# Editing a minibinder against topoisomerase

Our target is a topoisomerase.

Target sequence: MKRNLEAIEELMRELKKESKESLVLVEGKKDKRALEKFGIKNVIELSGKPLFKLTEFEEEVIILVDNDEEGNKILRELLQGFQLNKVRYNLRFRRRLRKLGIRKIEELSRVRR

Starting minibinder: QSESEKKLKIGIKKATEYVMESEEIDVENIDYMYVHEENGKPYLTIEFEKDGKTITRTVEIKQ

A model of the two together, with the target as the first chain:
């Protein structure tokens, strides 16, 4: 965990930089609050809103749904979204977090209290 | 939600499934995904990780 903590902090710094230009999409309120602890504020939640309306005017959206079976189901639905020809979906941060052992995005709150 | 948008959604789903099945990957391997148009035809591009390598596939979305 200690070795992964440094890698997680570095990744979150990179995410913060990219989030200034790209909207970050998370599943819910706890995920958004976890990202805010890293200074990442360009974040929206999936809560009940149509996906195409949430991303309609963006050039790139960074998708951070949880790295678990339910998150994968959500991701499969997201990848079928309308207006994709105007939006580039970036899932690289999600994959990198998974490689570092982060399954639920809200777990990042434990990295910073 | 026009009928045209519904058909495109289905086409995107089928194209995505085709790429994932043919490359033997799942959504957890995908780094980037986007739909684009070339000469009036819709295409799906997926960049993904497989066996430590980054691979790009572009396929036409059939409607």
């Amino acid at each position: 965990m200690k070795r992964n903590l440094e890698a997680i902090e570095e990744l979150m710094r990179e995410l913060k930089k990219e989030s200034k230009e790209s909207l970050v999409l998370v599943e819910g309120k706890k995920d958004k609050r976890a990202l805010e602890k890293f200074g990442i504020k360009n974040v929206i939640e999936l809560s009940g809103k149509p996906l195409f309306k949430l991303t309609e005017f963006e050039e790139e959206v960074i998708i951070l749904v949880d790295n678990d079976e339910e998150g994968n189901k959500i991701l499969r639905e997201l990848l079928q979204g309308f207006q994709l020809n105007k939006v580039r979906y970036n899932l690289r941060f999600r994959r990198r977090l998974r490689k570092l052992g982060i399954r639920k995005i809200e777990e990042l709150s434990r990295v910073r209290r | 939600q026009s009928e045209s948008e519904k058909k495109l959604k289905i086409g995107i789903k089928k194209a995505t499934e085709y790429v994932m099945e043919s490359e033997e990957i799942d959504v957890e391997n995908i780094d980037y995904m986007y739909v684009h148009e070339e000469n009036g035809k819709p295409y799906l591009t997926i960049e993904f990780e497989k066996d430590g390598k980054t691979i790009t596939r572009t396929v036409e979305i059939k409607q």

Every structure and every effect on binding described here is a computed prediction, not a measurement.

## K13→E/E28→D/E49→D

We begin with K13→E/E28→D/E49→D, and predicted binding is much weaker. In the starting binder, helix residue K13 rests against target Q80, loop residue E28 makes a backbone hydrogen bond to target R98, and E49, on the second strand, meets target R95. The mutant reverses one charge and shortens two acids. It has no reliable docked position, so we cannot say which edit matters.

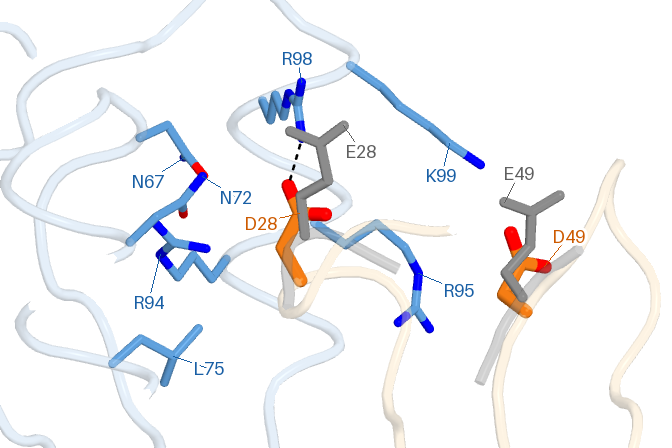
Binder edits E28→D and E49→D near target R94, R95 and R98, with old side chains gray, new ones orange and target residues blue. Here and below, any dashes link polar atoms that lie close in one sampled model; the text goes by what most predictions agree on, which may be fewer bonds.

## E49→R

On its own, E49→R is expected to reduce affinity sharply. The new arginine still lies against target R95, but now two positive charges sit close together. Repulsion is the likely explanation.

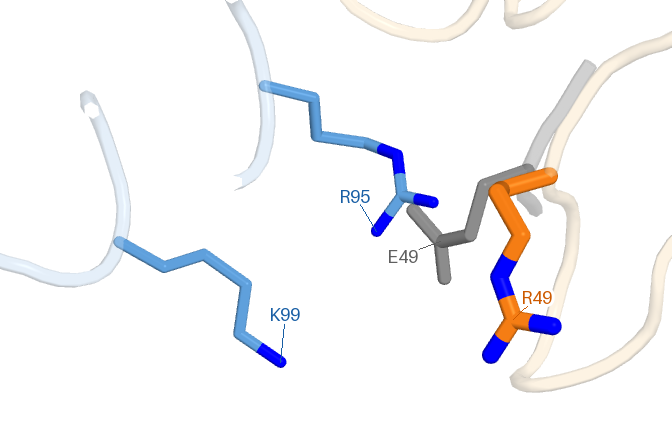
Binder edit E49→R with target R95 and K99.

## I30→V/Y34→N/V35→Y

I30→V/Y34→N/V35→Y is predicted to be strongly deleterious. Before the edits, binder loop residue I30 contacts target L91, while Y34 and V35, on the first strand, contact target R88 and N85. Two side chains shrink and one grows, which could spoil the fit, but no dependable complex emerges to show us.

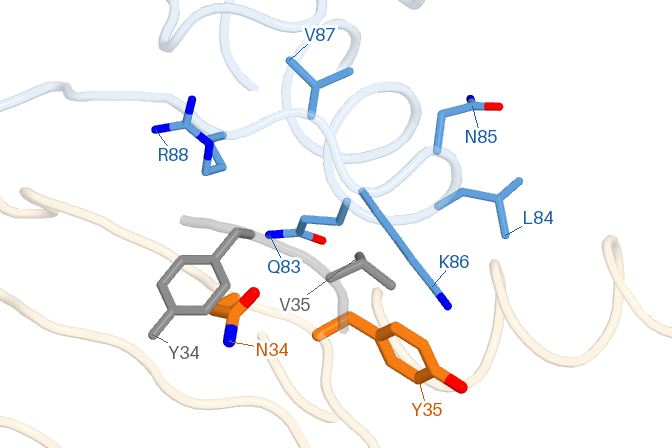
Binder edits V35→Y and Y34→N beside target Q83 through R88.

## I12→H

With I12→H, predicted binding is stronger. In the binder's helix, isoleucine only grazes target L79, Q80 and G81, whereas histidine settles against target Q83. A polar ring plausibly suits this glutamine-bearing loop better than a branched hydrocarbon. This becomes the best design so far, and we carry H12 forward.

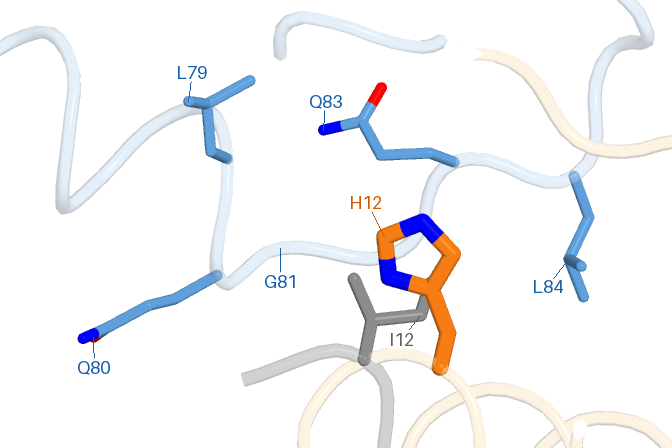
Binder edit I12→H with target L79, Q80, G81 and Q83.

## K9→V/N29→W/E49→Y

Next, K9→V/N29→W/E49→Y is expected to reduce affinity greatly. In the best design so far, binder helix residue K9 brushes target F82, loop residue N29 brushes target R95, and E49 lies against that same arginine. The mutant cannot be placed with confidence. Losing the acid beside R95 may contribute, though the other edits could too.

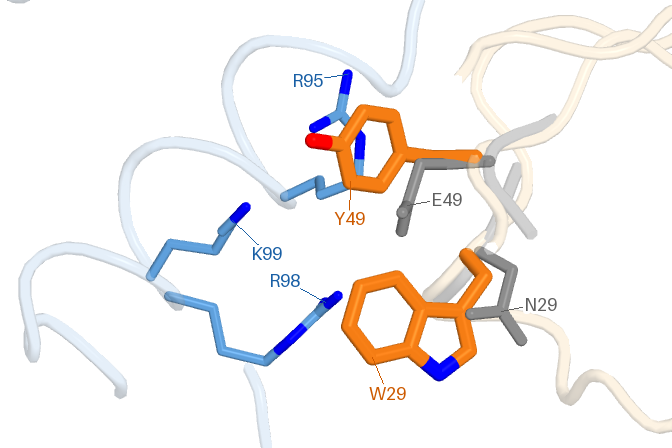
Binder edits E49→Y and N29→W near target R95, R98 and K99.

## D31→Q

D31→Q is predicted to be neutral. At the start of the binder's first strand, D31 hydrogen-bonds backbone to backbone with target L91 and R92 and forms a salt bridge with target R95. Glutamine keeps the backbone bonds but gives up the bridge and the side-chain contact with R92.

Elsewhere, binder E28 gains a salt bridge to target R98 and moves its backbone bond from R98 to R95, and binder Y32 hydrogen-bonds to target E60. These gains may offset the loss. We keep D31.

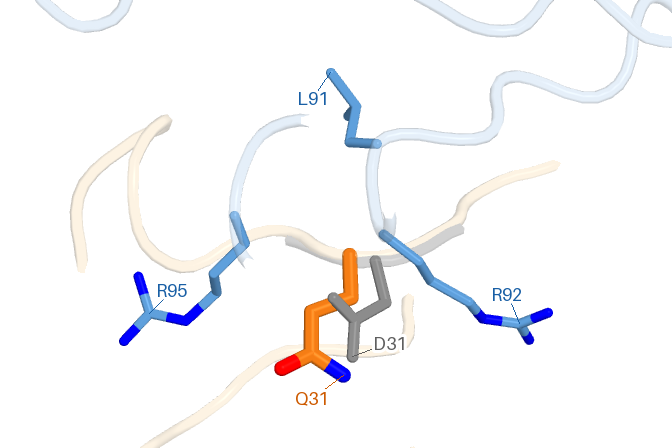
Binder edit D31→Q with target L91, R92 and R95.

## L8→K/K13→M/I30→K

For L8→K/K13→M/I30→K, predicted binding is far weaker. Binder L8, in the helix, and I30 had been touching target leucines L84 and L91, and K13 had been touching target Q80. Putting lysines against leucines could be costly, but with no trustworthy docking, that remains a guess.

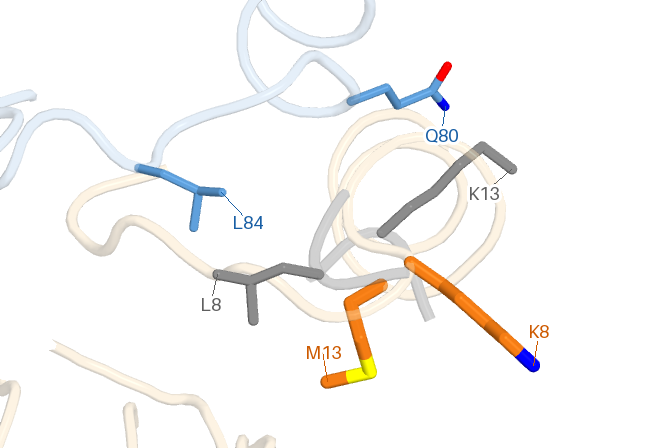
Binder edits K13→M and L8→K, laid onto the earlier design's pose, with target Q80 and L84.

## K9→Y/D26→W/E28→D

K9→Y/D26→W/E28→D is predicted to be highly deleterious. Binder Y9 actually broadens contact, covering target Q80, G81 and F82, and binder H12 gains a hydrogen bond to the target L79 backbone. In the binder's loop, D28 trades a hydrogen bond to target N72 for a salt bridge to target R94.

However, W26 finds no lasting partner where D26 paired with target R76, and binder D31 sits less snugly against target R95. Those losses may contribute. Notice that new contacts do not guarantee a better prediction.

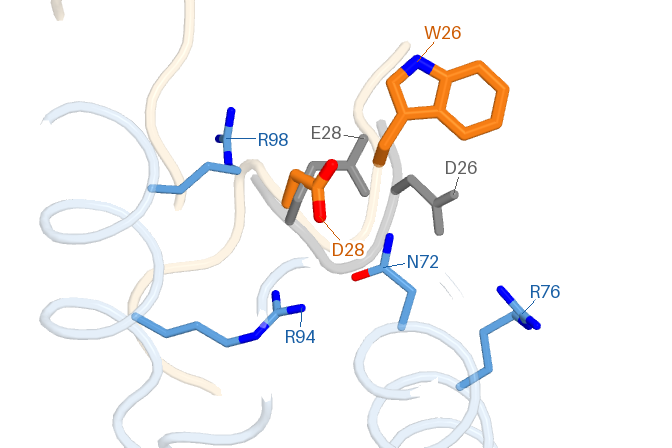
Binder edits E28→D and D26→W with target N72, R76, R94 and R98.

## D31→M

D31→M is expected to reduce affinity. Like glutamine, methionine keeps the backbone bonds and loses the salt bridge to target R95, so charge alone cannot explain the difference. Here the binder's loop also loosens: D26 loses target R76, and V27 loses target N72. That may outweigh the helix's new contacts, binder L8 with target N85 and binder T16 with target L79 and Q80.

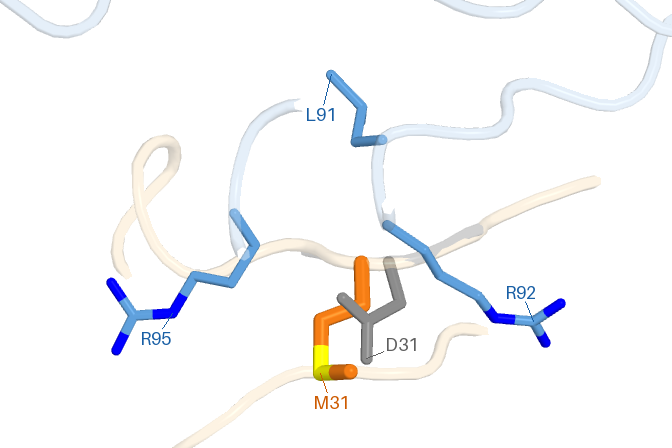
Binder edit D31→M with target L91, R92 and R95.

## E5→L/I30→N/E49→R

Predicted binding is much weaker with E5→L/I30→N/E49→R, and the complex is too uncertain to inspect. Binder helix residue E5 had only skimmed target L84, while I30 gave target L91 a hydrophobic partner. Since E49→R was already very unfavorable alone, we learn little about the other edits.

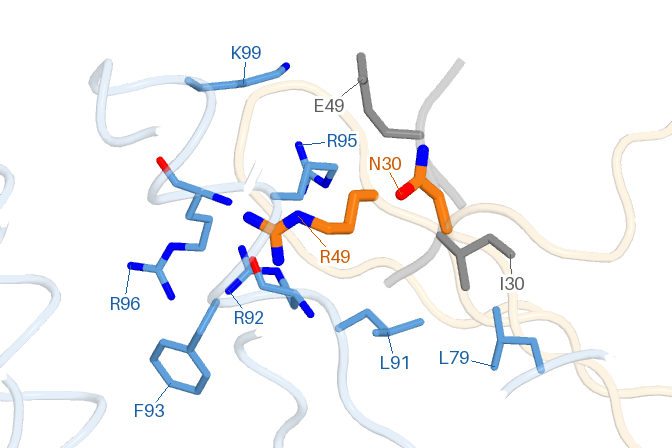
Binder edits I30→N and E49→R, laid onto the earlier design's pose, near target L91, R92 and R95.

## E17→D

E17→D is expected to leave affinity about the same. Neither acid at this position in the binder's helix makes steady contact with the target, so shortening the side chain presumably changes little. E17 stays.

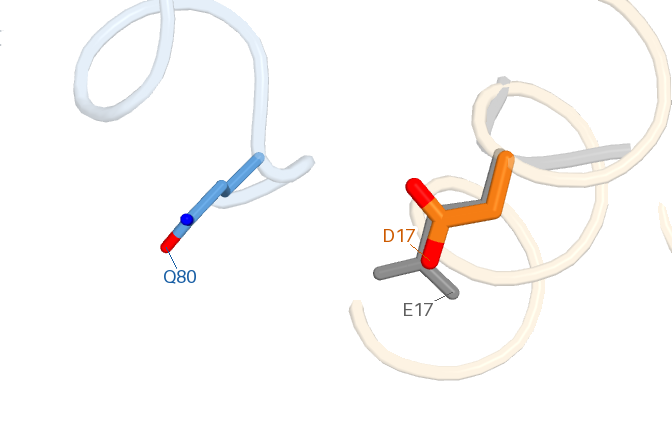
Binder edit E17→D with target Q80.

## E17→H/Y32→I/E47→Q

E17→H/Y32→I/E47→Q is predicted to be severely deleterious. Binder E17 had no regular partner, and E47, on the second strand, only just reached target R88. Binder Y32, though, lay across target R88, N90 and R92. Losing that broad ring is a reasonable suspect, but the mutant yields no credible arrangement to check.

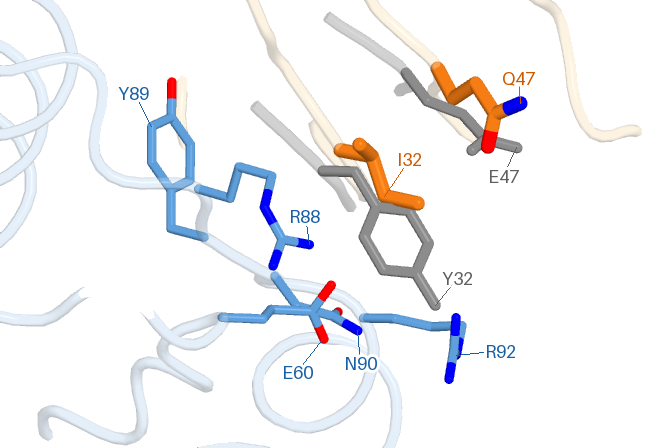
Binder edits Y32→I and E47→Q with target E60, R88, N90 and R92.

## L8→I/E17→L/V27→E

We see far weaker predicted binding for L8→I/E17→L/V27→E. The edit to binder L8, beside target L84, is conservative, and position 17 had no stable contact. Binder loop residue V27 had nestled against target N72, L75 and R76. A charge may fit poorly next to L75, although the docking is unresolved and the edits cannot be separated.

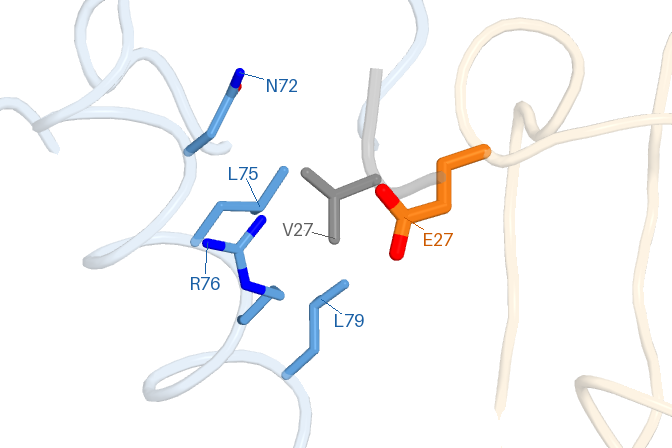
Binder edit V27→E with target N72, L75, R76 and L79.

## D31→L

D31→L is predicted to be neutral. The backbone bonds to target L91 and R92 survive, while the salt bridge to target R95 goes, as does binder E49's contact there. As with glutamine, binder E28 shifts its backbone bond to R95 and binder Y32 bonds to target E60, perhaps compensating. Even a hydrophobic side chain is tolerated here, but we retain D31.

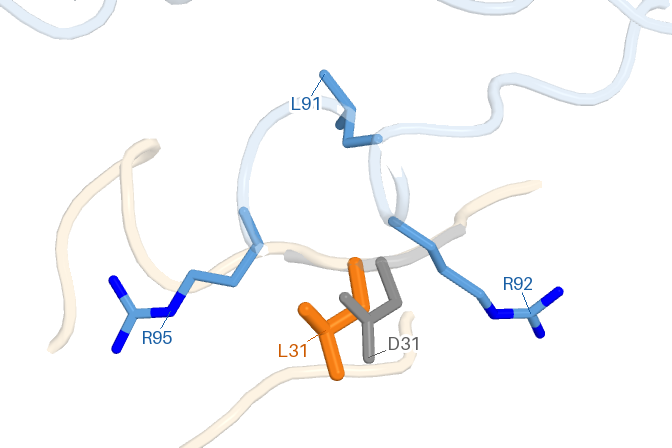
Binder edit D31→L with target L91, R92 and R95.

## L8→S

With L8→S, predicted binding is essentially unchanged. Serine is small and polar, yet it still touches target L84. Apparently this contact does not need a large hydrophobic side chain from the binder.

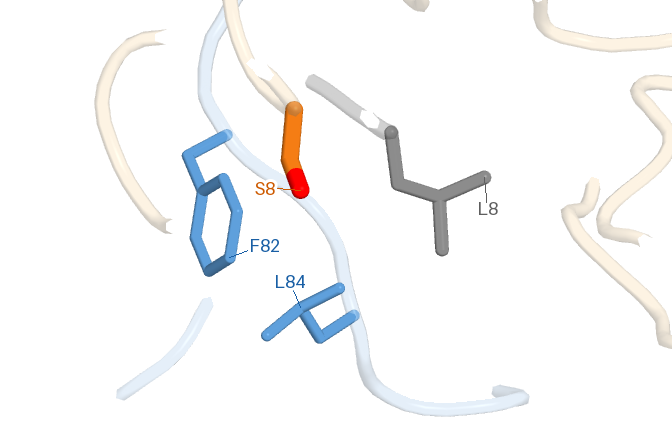
Binder edit L8→S with target F82 and L84.

## L8→N

L8→N is predicted to be neutral as well. Asparagine maintains contact with target L84, and although binder D31 fits less closely against target R95, there is no clear cost. The best design so far still differs from the start only by I12→H.

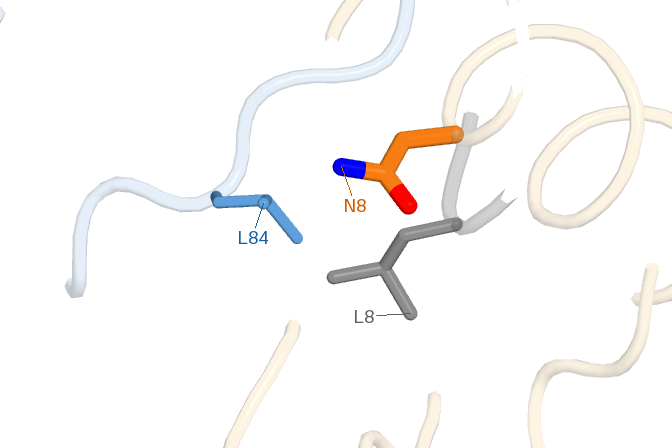
Binder edit L8→N with target L84.

## E17→I/Y32→F/V35→L

E17→I/Y32→F/V35→L is expected to reduce affinity substantially. Binder I17 stays clear of the target, and F32 keeps target R88 and N90 but loses R92. Binder L35 reaches target F82, Q83 and L84, where valine made only glancing contact with L84.

The binder shifts position: its M33 gains target L78, its D26 and V27 lose target R76, and its D31 loosens against target R95. The larger leucine might drive that movement, but no mutant tests it alone.

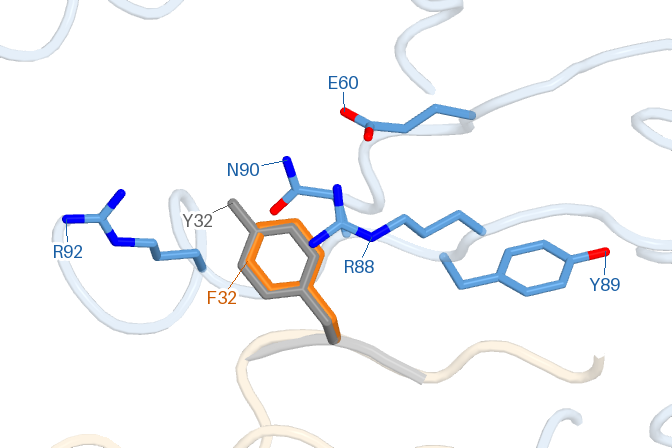
Binder edit Y32→F with target E60, R88, N90 and R92.

## E28→R/Y32→L/Y34→V

For E28→R/Y32→L/Y34→V, predicted binding is again much weaker, with no convincing bound structure. Binder E28 had bonded to target N72 and R98, and both tyrosines had rested on target R88. The mutant brings positive charge to an arginine-rich patch and removes both rings; either change could hurt.

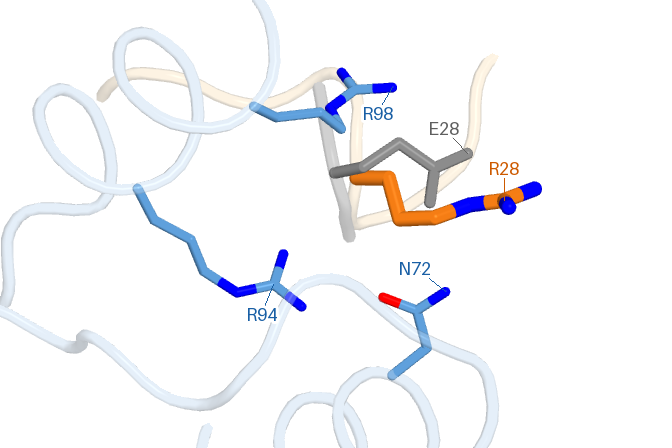
Binder edit E28→R with target N72, R94 and R98.

## L8→F/E28→N/M33→I

L8→F/E28→N/M33→I is expected to enhance affinity. Binder F8 keeps the contact with target L84. Binder N28 gives up the hydrogen bonds to target N72 and R98, forms one to target R94, and still leans on R98. On the binder's first strand, I33 preserves the backbone pairing with target Y89 but loses methionine's contact with target L79.

Binder T16 now meets L79, and binder K9 and H12 meet target G81. Meanwhile, binder D26 and V27 lose target R76, and binder Y32 loses target R92, so those contacts seem dispensable. A better-seated helix may explain the gain, but no single edit can take the credit. We keep all three.

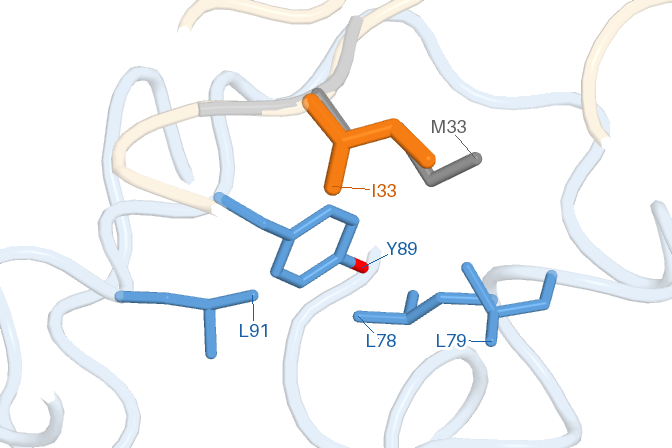
Binder edit M33→I with target L78, L79, Y89 and L91.

## The final design and what the target wants

The best design overall is L8→F/I12→H/E28→N/M33→I, with stronger predicted binding than the start and a confidently modelled interface.

Final sequence: QSESEKKFKIGHKKATEYVMESEEIDVNNIDYIYVHEENGKPYLTIEFEKDGKTITRTVEIKQ

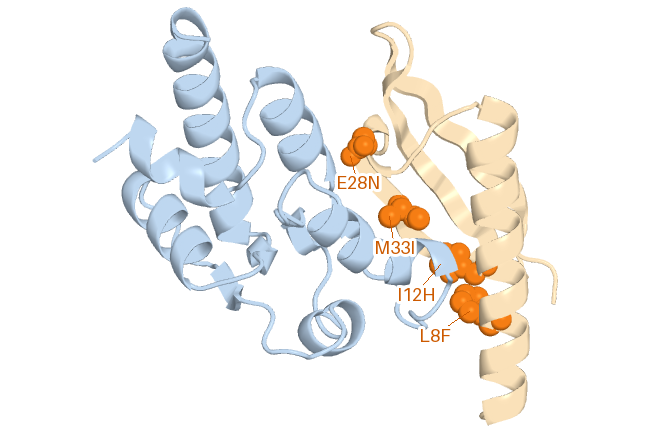
The whole final complex, with the target pale blue, the binder pale orange and side chains that differ from the start as orange spheres.

The predictions favor a binder strand that pairs with the target's backbone, through position 31 to target L91 and R92 and position 33 to target Y89. Side chains can vary there: aspartate, glutamine and leucine do about equally well at 31, though methionine does worse. Binder Y32 and Y34 cover target R88 and seem worth keeping, although they were only changed alongside other edits.

Around the target's arginines, the predictions favor acidic or neutral polar side chains. In the final design, binder D31 and E49 form salt bridges with target R95, binder E47 pairs with target R88, and binder N28 hydrogen-bonds to target R94. The clearest thing to avoid is positive charge at binder position 49.

Target L75, L79 and L91 are met by hydrophobic binder residues M20, V27 and I30. Polar or charged replacements at 27 and 30 fared badly, as did valine at 30, though always in combined edits.

Finally, the predictions favor a binder helix lying along target L79 through L84. Position 8 accepts leucine, serine or asparagine and ends as phenylalanine, while histidine at 12 is the one edit predicted to be beneficial on its own.